Researcher: The target is the universal stress protein UspA from Desulfurobacterium.

Target sequence: MPVFTKVLYATDFSPLAEYALKFVKKLKSAGTEEVVIVHVVDSRTTALPDGADLIEKKTELAFELPENEAKHLYELIERTMAIKRDLEKEGFKTKLCLKAASDVSKTVLEIAEKERVDVITLGAHGKSLLAQLILGSVSLEIVRKAKCPVLLVKKRD

Starting binder: MSEQIEFLSFFVSKNYKNIENLIIIVDDDGYLELKFRNKKTKERYYFEIYFDGDDVKLIDQDGNEYYLTNEELYEYLEKILKR

Predicted starting complex, target first:
């Protein structure tokens, strides 16, 4: 029986997140069938409306936003779509969740529960021991509050 | 398929109902850390596991080192979770 049938992959597009994606692809051989790709834009620092599903509201937002911000939205969508296509080439079923929200970690956790994922996957940097890992505030909150397993993919120095 | 991934597939599929609060740390060099709690006893466990083919080094939370085969590793962890 596959263990991590449905994996949540949370990304901020950092090199650490890209590194973690490589490990997620290896999970195909362990029976992973579906990847929920999650990126949450902090709505406190953007013109994007709090709580918005940016895929669902793409056309409406592109029409309403200033040109520069609409270009940024399209860039975010393309970056997430590139990840989706990459995982589909590996044979995964994918779902893309691109949202704007004021509480990023909470939104990731809510998506994990709603989608009933088996594991949340994050990138991490640091030394070999868990206590010595360097986690940003969003990732630390996810680790502290997740109700499902958390898989940390550690990039070695 | 690497020994890390084979272990994760086997360990979690066999033991998921017996554990909670599972954190898994991996890298691309055969390293694996597990942190979890036994669901029945509420005991907390922390393991470092280094895979090199069928040669496995396990370090527990007290710093004890065990040199095991893959089969012995699986038996050891299942025994802990059935207490």
């Amino acid at each position: 029986m596959p263990v991590f049938t449905k994996v949540l992959y949370a990304t901020d597009f950092s090199p650490l997140a890209e590194y973690a994606l490589k490990f997620v692809k290896k999970l195909k051989s362990a029976g992973t069938e579906e990847v929920v790709i999650v990126h949450v834009v902090d709505s406190r620092t953007t013109a994007l409306p709090d709580g918005a599903d940016l895929i669902e509201k793409k056309t409406e937002l592109a029409f309403e936003l200033p040109e520069n911000e609409a270009k940024h939205l399209y860039e975010l969508i393309e970056r997430t779509m590139a990840i989706k296509r990459d995982l589909e080439k590996e044979g995964f079923k994918t779902k893309l969740c691109l949202k704007a929200a004021s509480d990023v970690s909470k939104t990731v956790l809510e998506i994990a529960e709603k989608e009933r994922v088996d594991v949340i996957t994050l990138g991490a940097h640091g030394k070999s021991l868990l206590a010595q890992l360097i986690l940003g505030s969003v990732s630390l909150e996810i680790v502290r509050k997740a109700k499902c397993p958390v898989l940390l993919v550690k990039k070695r120095d | 398929m690497s020994e890390q991934i084979e272990f994760l597939s086997f360990f979690v599929s066999k033991n998921y109902k017996n554990i909670e609060n599972l954190i898994i740390i991996v890298d691309d060099d055969g390293y694996l850390e597990l942190k979890f709690r036994n669901k029945k006893t509420k005991e907390r466990y922390y393991f470092e596991i280094y895979f090199d083919g069928d040669d496995v080094k396990l370090i527990d939370q007290d710093g004890n080192e065990y040199y095991l085969t893959n089969e012995e590793l699986y038996e050891y962890l299942e025994k802990i979770l059935k207490r």

Modeller: All structures here are computed, so every effect on binding is a prediction, not a measurement.

Researcher: Would L8V/D27G hurt how this binder sticks to the target?

Modeller: Yes, it's predicted to hurt. In the binder's first helix, L8 grazes target V3, while valine rests against target F4. On the first strand, D27 brushes target F23, K154 and R156, and glycine keeps only a faint touch on K154. Glycine may loosen the strand, but either swap could be responsible. The starting design remains the template, the best so far on which each round builds.

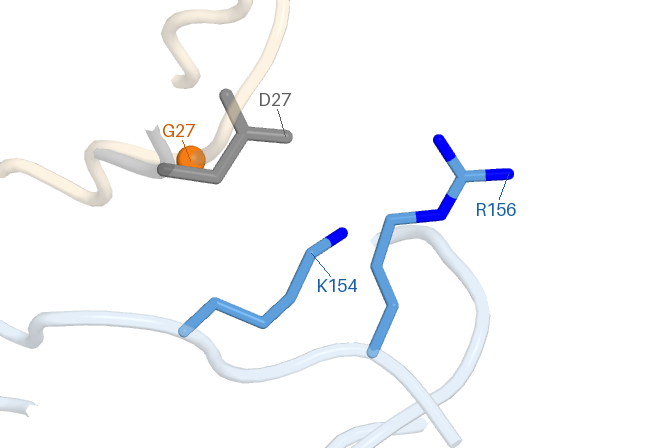
D27G near target K154 and R156, with the old side chain gray, the new one orange and target residues blue. Each close-up shows one of several predicted models, with close polar atoms joined by dashes; the text follows the consensus of the predictions, so the two can differ.

Researcher: Is the I5V/D29I variant a weaker or stronger partner?

Modeller: Apparently neither, in the models. The shorter valine in the first helix keeps target A30 but loses K26. Isoleucine at loop position 29 still lies against target R156, without aspartate's salt bridge. That charge pair seems dispensable here, and the template stays.

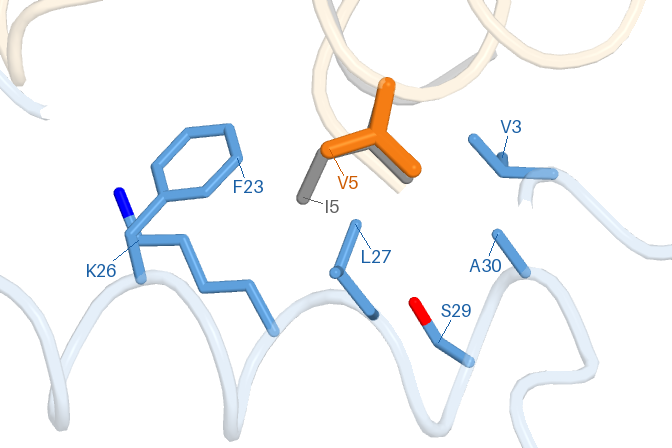
I5V with target V3, F23, K26, L27, S29 and A30.

Researcher: Suppose someone swapped in D28I. Would that be an upgrade?

Modeller: No, the prediction is more of a wash. This loop aspartate hydrogen-bonds to target Y19. Isoleucine instead leans on Y19 and K22 and makes a backbone hydrogen bond to target K26. The new contacts may simply offset the lost bond, and the swap isn't kept.

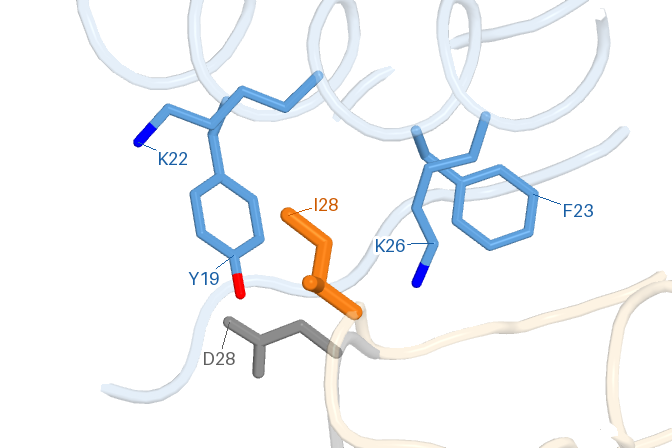
D28I with target Y19, K22, F23 and K26.

Researcher: Does E48Y render the binder less effective?

Modeller: No, it's modelled as equally effective. On the third strand, glutamate only skims target L129, and tyrosine only skims S128. Neither engages the target much, which probably explains the indifference. The template keeps E48.

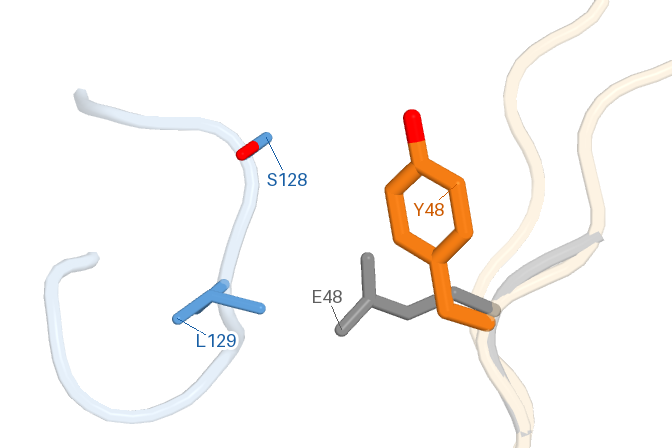
E48Y near target S128 and L129.

Researcher: Would K35E hurt binding?

Modeller: No, likely no real effect. K35, on the second strand, lies against target L130, whereas glutamate finds no lasting partner. Losing that contact and reversing the charge appear to cost little, but the template is unchanged.

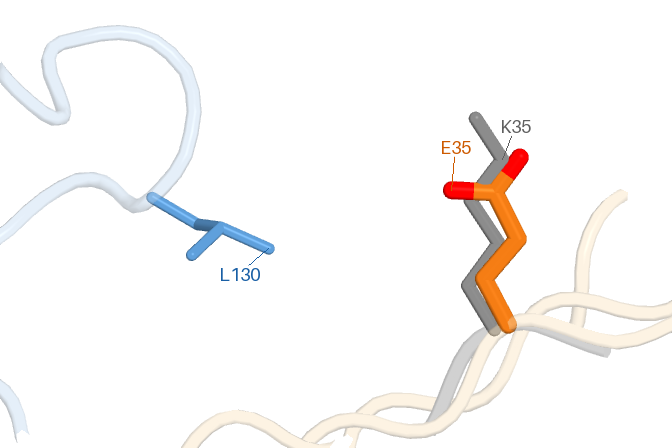
K35E near target L130.

Researcher: Does Y16D make a weaker or stronger partner?

Modeller: Neither, by prediction. The tyrosine in the first helix rests on target P149, and aspartate gives up that contact. Rings often sit well against proline, yet this pairing seems peripheral. Y16 stays.

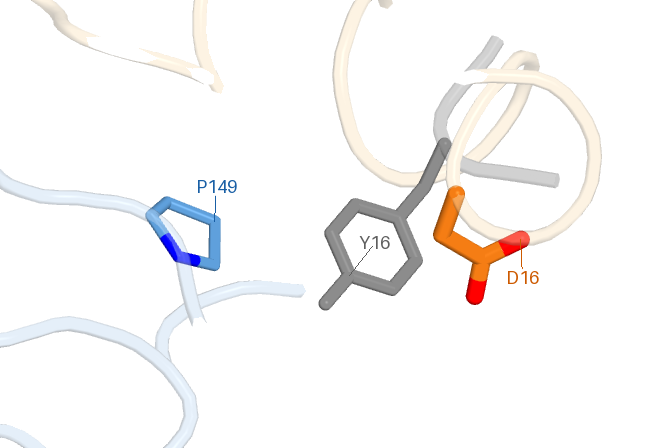
Y16D near target P149.

Researcher: Suppose we take S9V/L77M. Is that an upgrade?

Modeller: Yes, a predicted upgrade. S9, in the first helix, hardly reaches target V3 and A30, while valine settles against V3, a good nonpolar match. Position 77, in the second helix, has no stable target contact with either side chain. Elsewhere, binder I5 loses target A30, and binder I25 and K35 lose target L130. V9 is the more visible explanation, but the swaps aren't separated. Both enter the template.

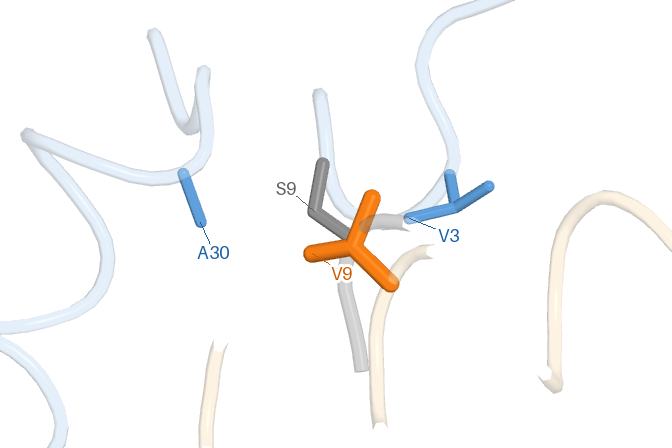
S9V with target V3 and A30.

Researcher: Does L8Y make that new template less effective?

Modeller: Yes, far less effective in the models. L8 now sits against target F4. Tyrosine keeps F4 and adds target F23, while binder Q4 loses its own contact with F23. A bulky ring with a polar hydroxyl may fit this greasy spot poorly, despite reaching further. Leucine stays.

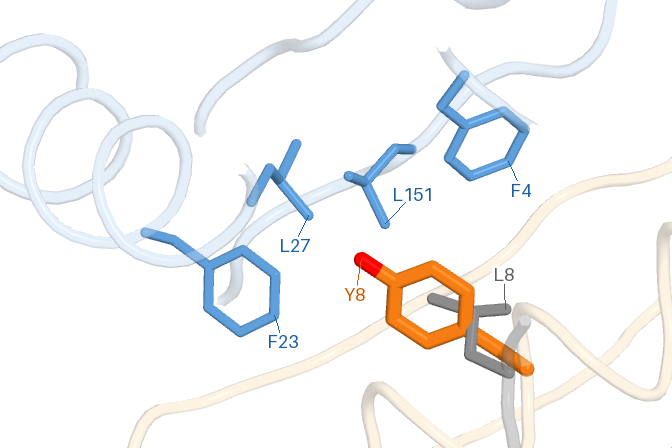
L8Y with target F4, F23, L27 and L151.

Researcher: Would I24T hurt the binder's hold?

Modeller: Yes, it's expected to hurt. I24 is on the first strand, which pairs with the target's strand through backbone hydrogen bonds, here to V150 and L152. Its side chain nestles against target F4 and L151. Threonine preserves the pairing and adds a hydrogen bond to the V150 backbone, but loses that hydrophobic packing. The polar bond seems a poor substitute, so I24 remains.

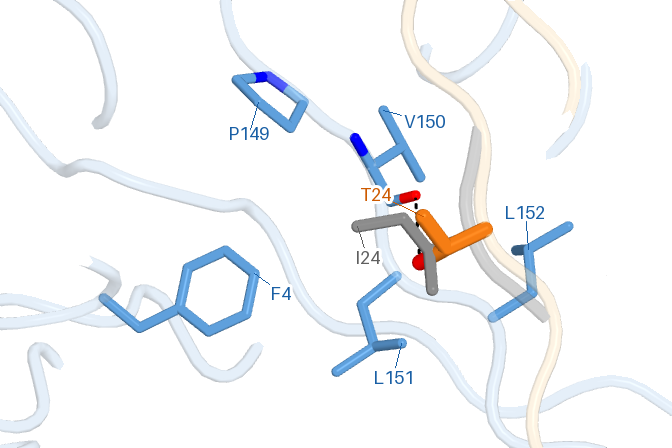
I24T with target F4, P149, V150, L151 and L152.

Researcher: Is D27W/Y31W a weaker or stronger partner?

Modeller: Much weaker, it appears from the prediction. W27 presses on target K154 and R156, which aspartate only brushed. On the second strand, Y31 lay against K154, but W31 merely grazes R156. Binder D28 gains a backbone bond to K154, while binder V26 loses target L151. The large rings may distort the end of the paired strand, though neither can be blamed alone. The template stands.

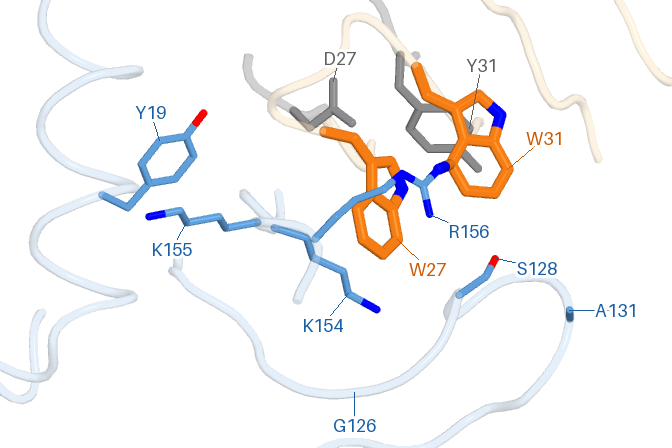
D27W/Y31W with target Y19, G126, S128, A131, K154, K155 and R156.

Researcher: Suppose someone put in L8I/D28T. Would binding improve?

Modeller: No, it's a computed downgrade. I8 still meets target F4, and T28 retains the hydrogen bond to target Y19, though it no longer packs against that residue. Since position 28 tolerated isoleucine earlier, I suspect position 8, where branching next to the backbone could suit the helix less well than leucine does. That isn't isolated, and neither swap is kept.

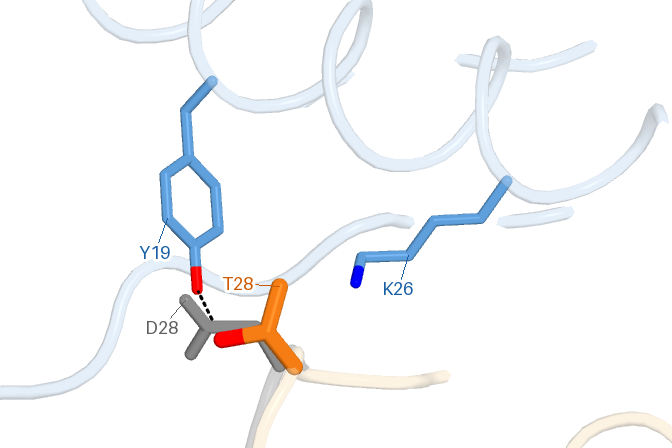
D28T with target Y19 and K26.

Researcher: Does N18K render the binder less effective?

Modeller: No, it's predicted to be more effective. Neither asparagine nor lysine at this position in the first helix makes a lasting target contact, so the contacts don't explain the gain. An effect on the helix or on overall charge is possible. K18 joins the template.

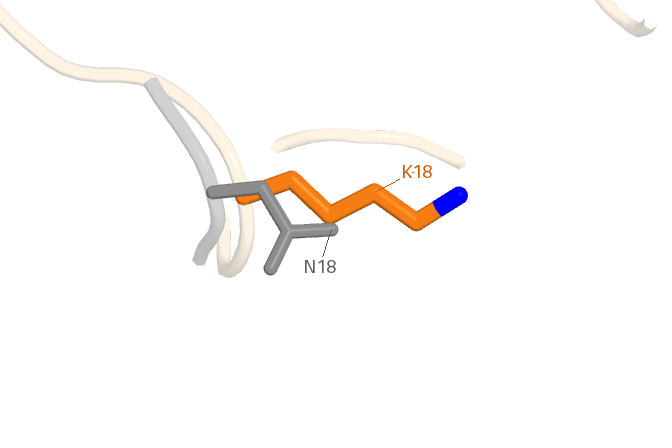
N18K, with no target residue close enough to be drawn.

Researcher: Would E43K/Y67F hurt it?

Modeller: No, probably no real effect on modelled binding. These positions, on the third and fifth strands, have no steady hold on the target before or after. That may be why reversing a charge and removing a hydroxyl pass unnoticed. Neither is carried forward.

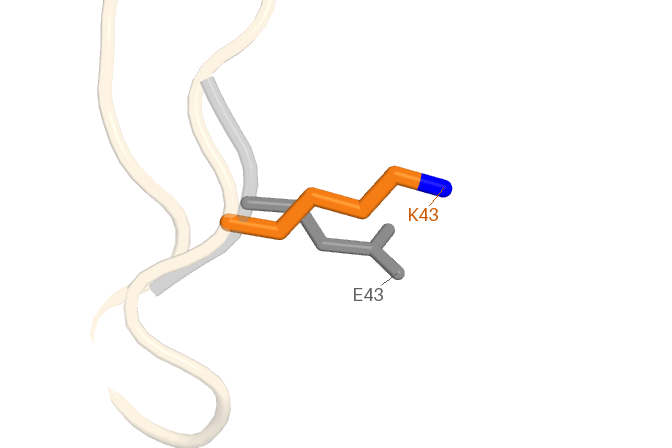
E43K, with no target residue near enough to show.

Researcher: Is L22Y/E33S weaker or stronger?

Modeller: Far weaker, the models suggest. In the loop before the first strand, Y22 keeps leucine's contact with target P149 and its backbone bond to V150. Position 33, on the second strand, has no stable target contact in this template or with serine. The contacts don't account for the drop or show which swap causes it. Both are discarded.

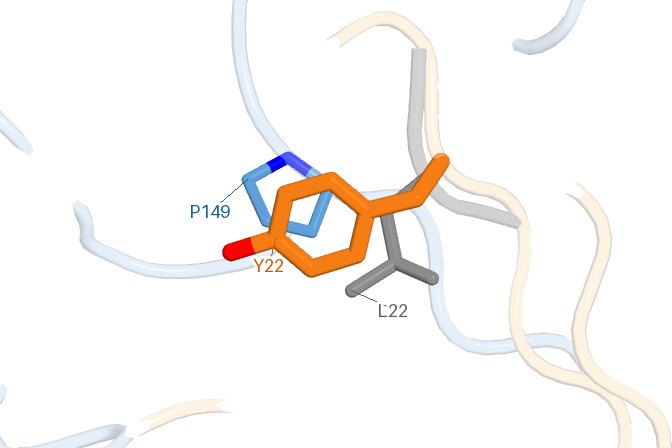
L22Y beside target P149.

Researcher: Suppose the swap is I24L. Is that an upgrade?

Modeller: No, a predicted downgrade. Leucine keeps the same partners, target F4 and L151, and the backbone bonds to V150 and L152, so the contacts alone don't explain it. Together with the threonine result, it suggests the site wants both a nonpolar side chain and isoleucine's strand-friendly branching near the backbone. I24 stays.

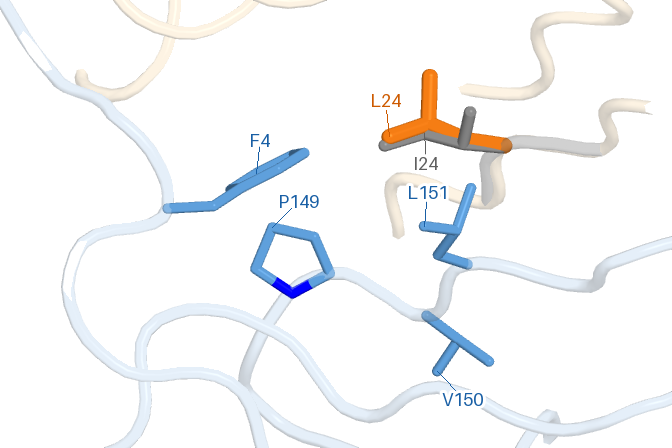
I24L with target F4, P149, V150 and L151.

Researcher: Does F36Y make the binder less effective?

Modeller: No, it should be equally effective. Neither ring at this second-strand position holds the target. Binder D27 and D29 pick up contacts with target R156, with no predicted benefit. The template keeps F36.

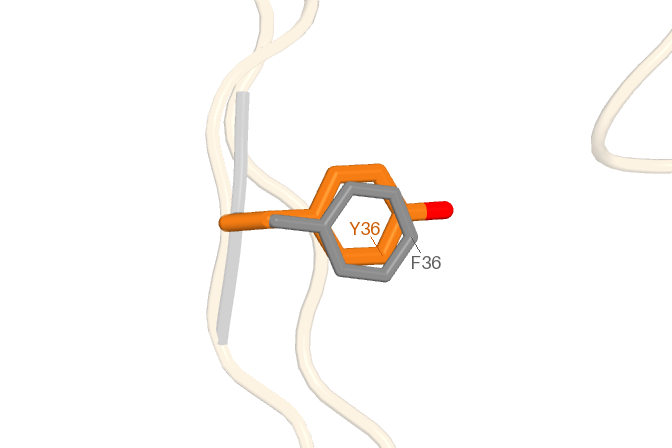
F36Y, with no target residue within drawing range.

Researcher: Would V26L/D27Q hurt binding?

Modeller: Yes, it's predicted to hurt badly. Binder V26, on the paired strand, fits against target F23, L151 and V153 and makes backbone bonds to L152 and K154. Leucine keeps all but V153. Q27 adds target R156 to aspartate's K154 contact, while binder I5 loses F23 and binder Y31 loses K154. Larger side chains may unsettle the neighbouring packing, but the swaps can't be disentangled. The template holds.

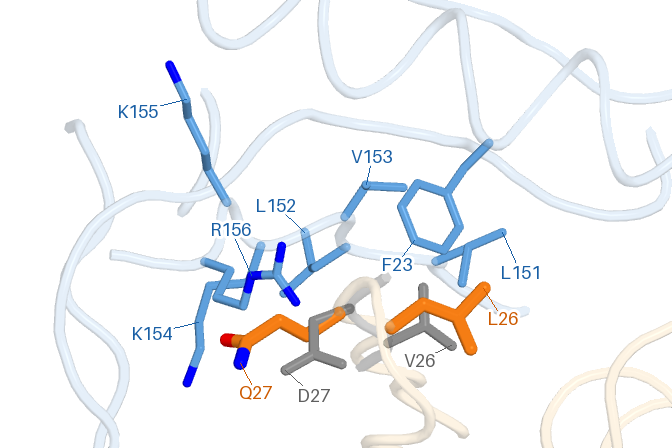
V26L/D27Q with target F23, L151, L152, V153, K154, K155 and R156.

Researcher: Is E71K a weaker or stronger partner?

Modeller: Apparently neither, as modelled. This position in the second helix has no lasting target contact with either charge, so the reversal presumably matters little. E71 stays.

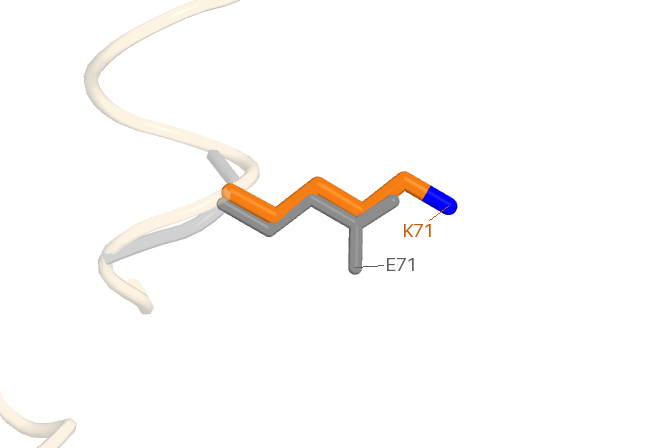
E71K, with no target residue close enough to appear.

Researcher: Which design comes out best overall?

Modeller: The one carrying S9V/N18K/L77M. It is predicted to bind far better than the start, and its interface is modelled with confidence.

Final binder: MSEQIEFLVFFVSKNYKKIENLIIIVDDDGYLELKFRNKKTKERYYFEIYFDGDDVKLIDQDGNEYYLTNEELYEYMEKILKR

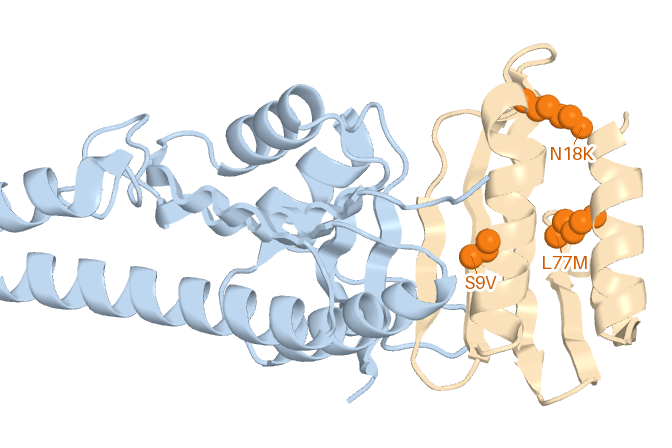
The final complex, with the target pale blue, the binder pale orange and side chains that differ from the start as orange spheres.

Researcher: So what does this target want from a binder?

Modeller: The predictions favor a strand paired with the target's V150 to K154 stretch, held by backbone bonds from binder L22, I24 and V26. Its side chains should be nonpolar and closely fitted: I24 against target F4 and L151, and V26 against F23, L151 and V153. Binder I23 and I25 add contacts around target V143, L133 and L152, though neither is varied here.

Alongside, they favor a helix covering target V3, F4 and F23 with modest aliphatic side chains at binder positions 5, 8, 9 and 12, especially leucine at 8. Valine at 9 comes with M77, so its share is uncertain, and K18 helps without an evident contact.

They disfavor tyrosine at binder position 8, and threonine or leucine at 24. Every variant replacing L22, V26, D27, Y31 or E33 also fares worse, though always with a second swap. Peripheral contacts from binder Y16, D29 and K35 look expendable. Overall, the models favor preserving the strand pairing and its snug hydrophobic fit over adding bulk to reach more of the target.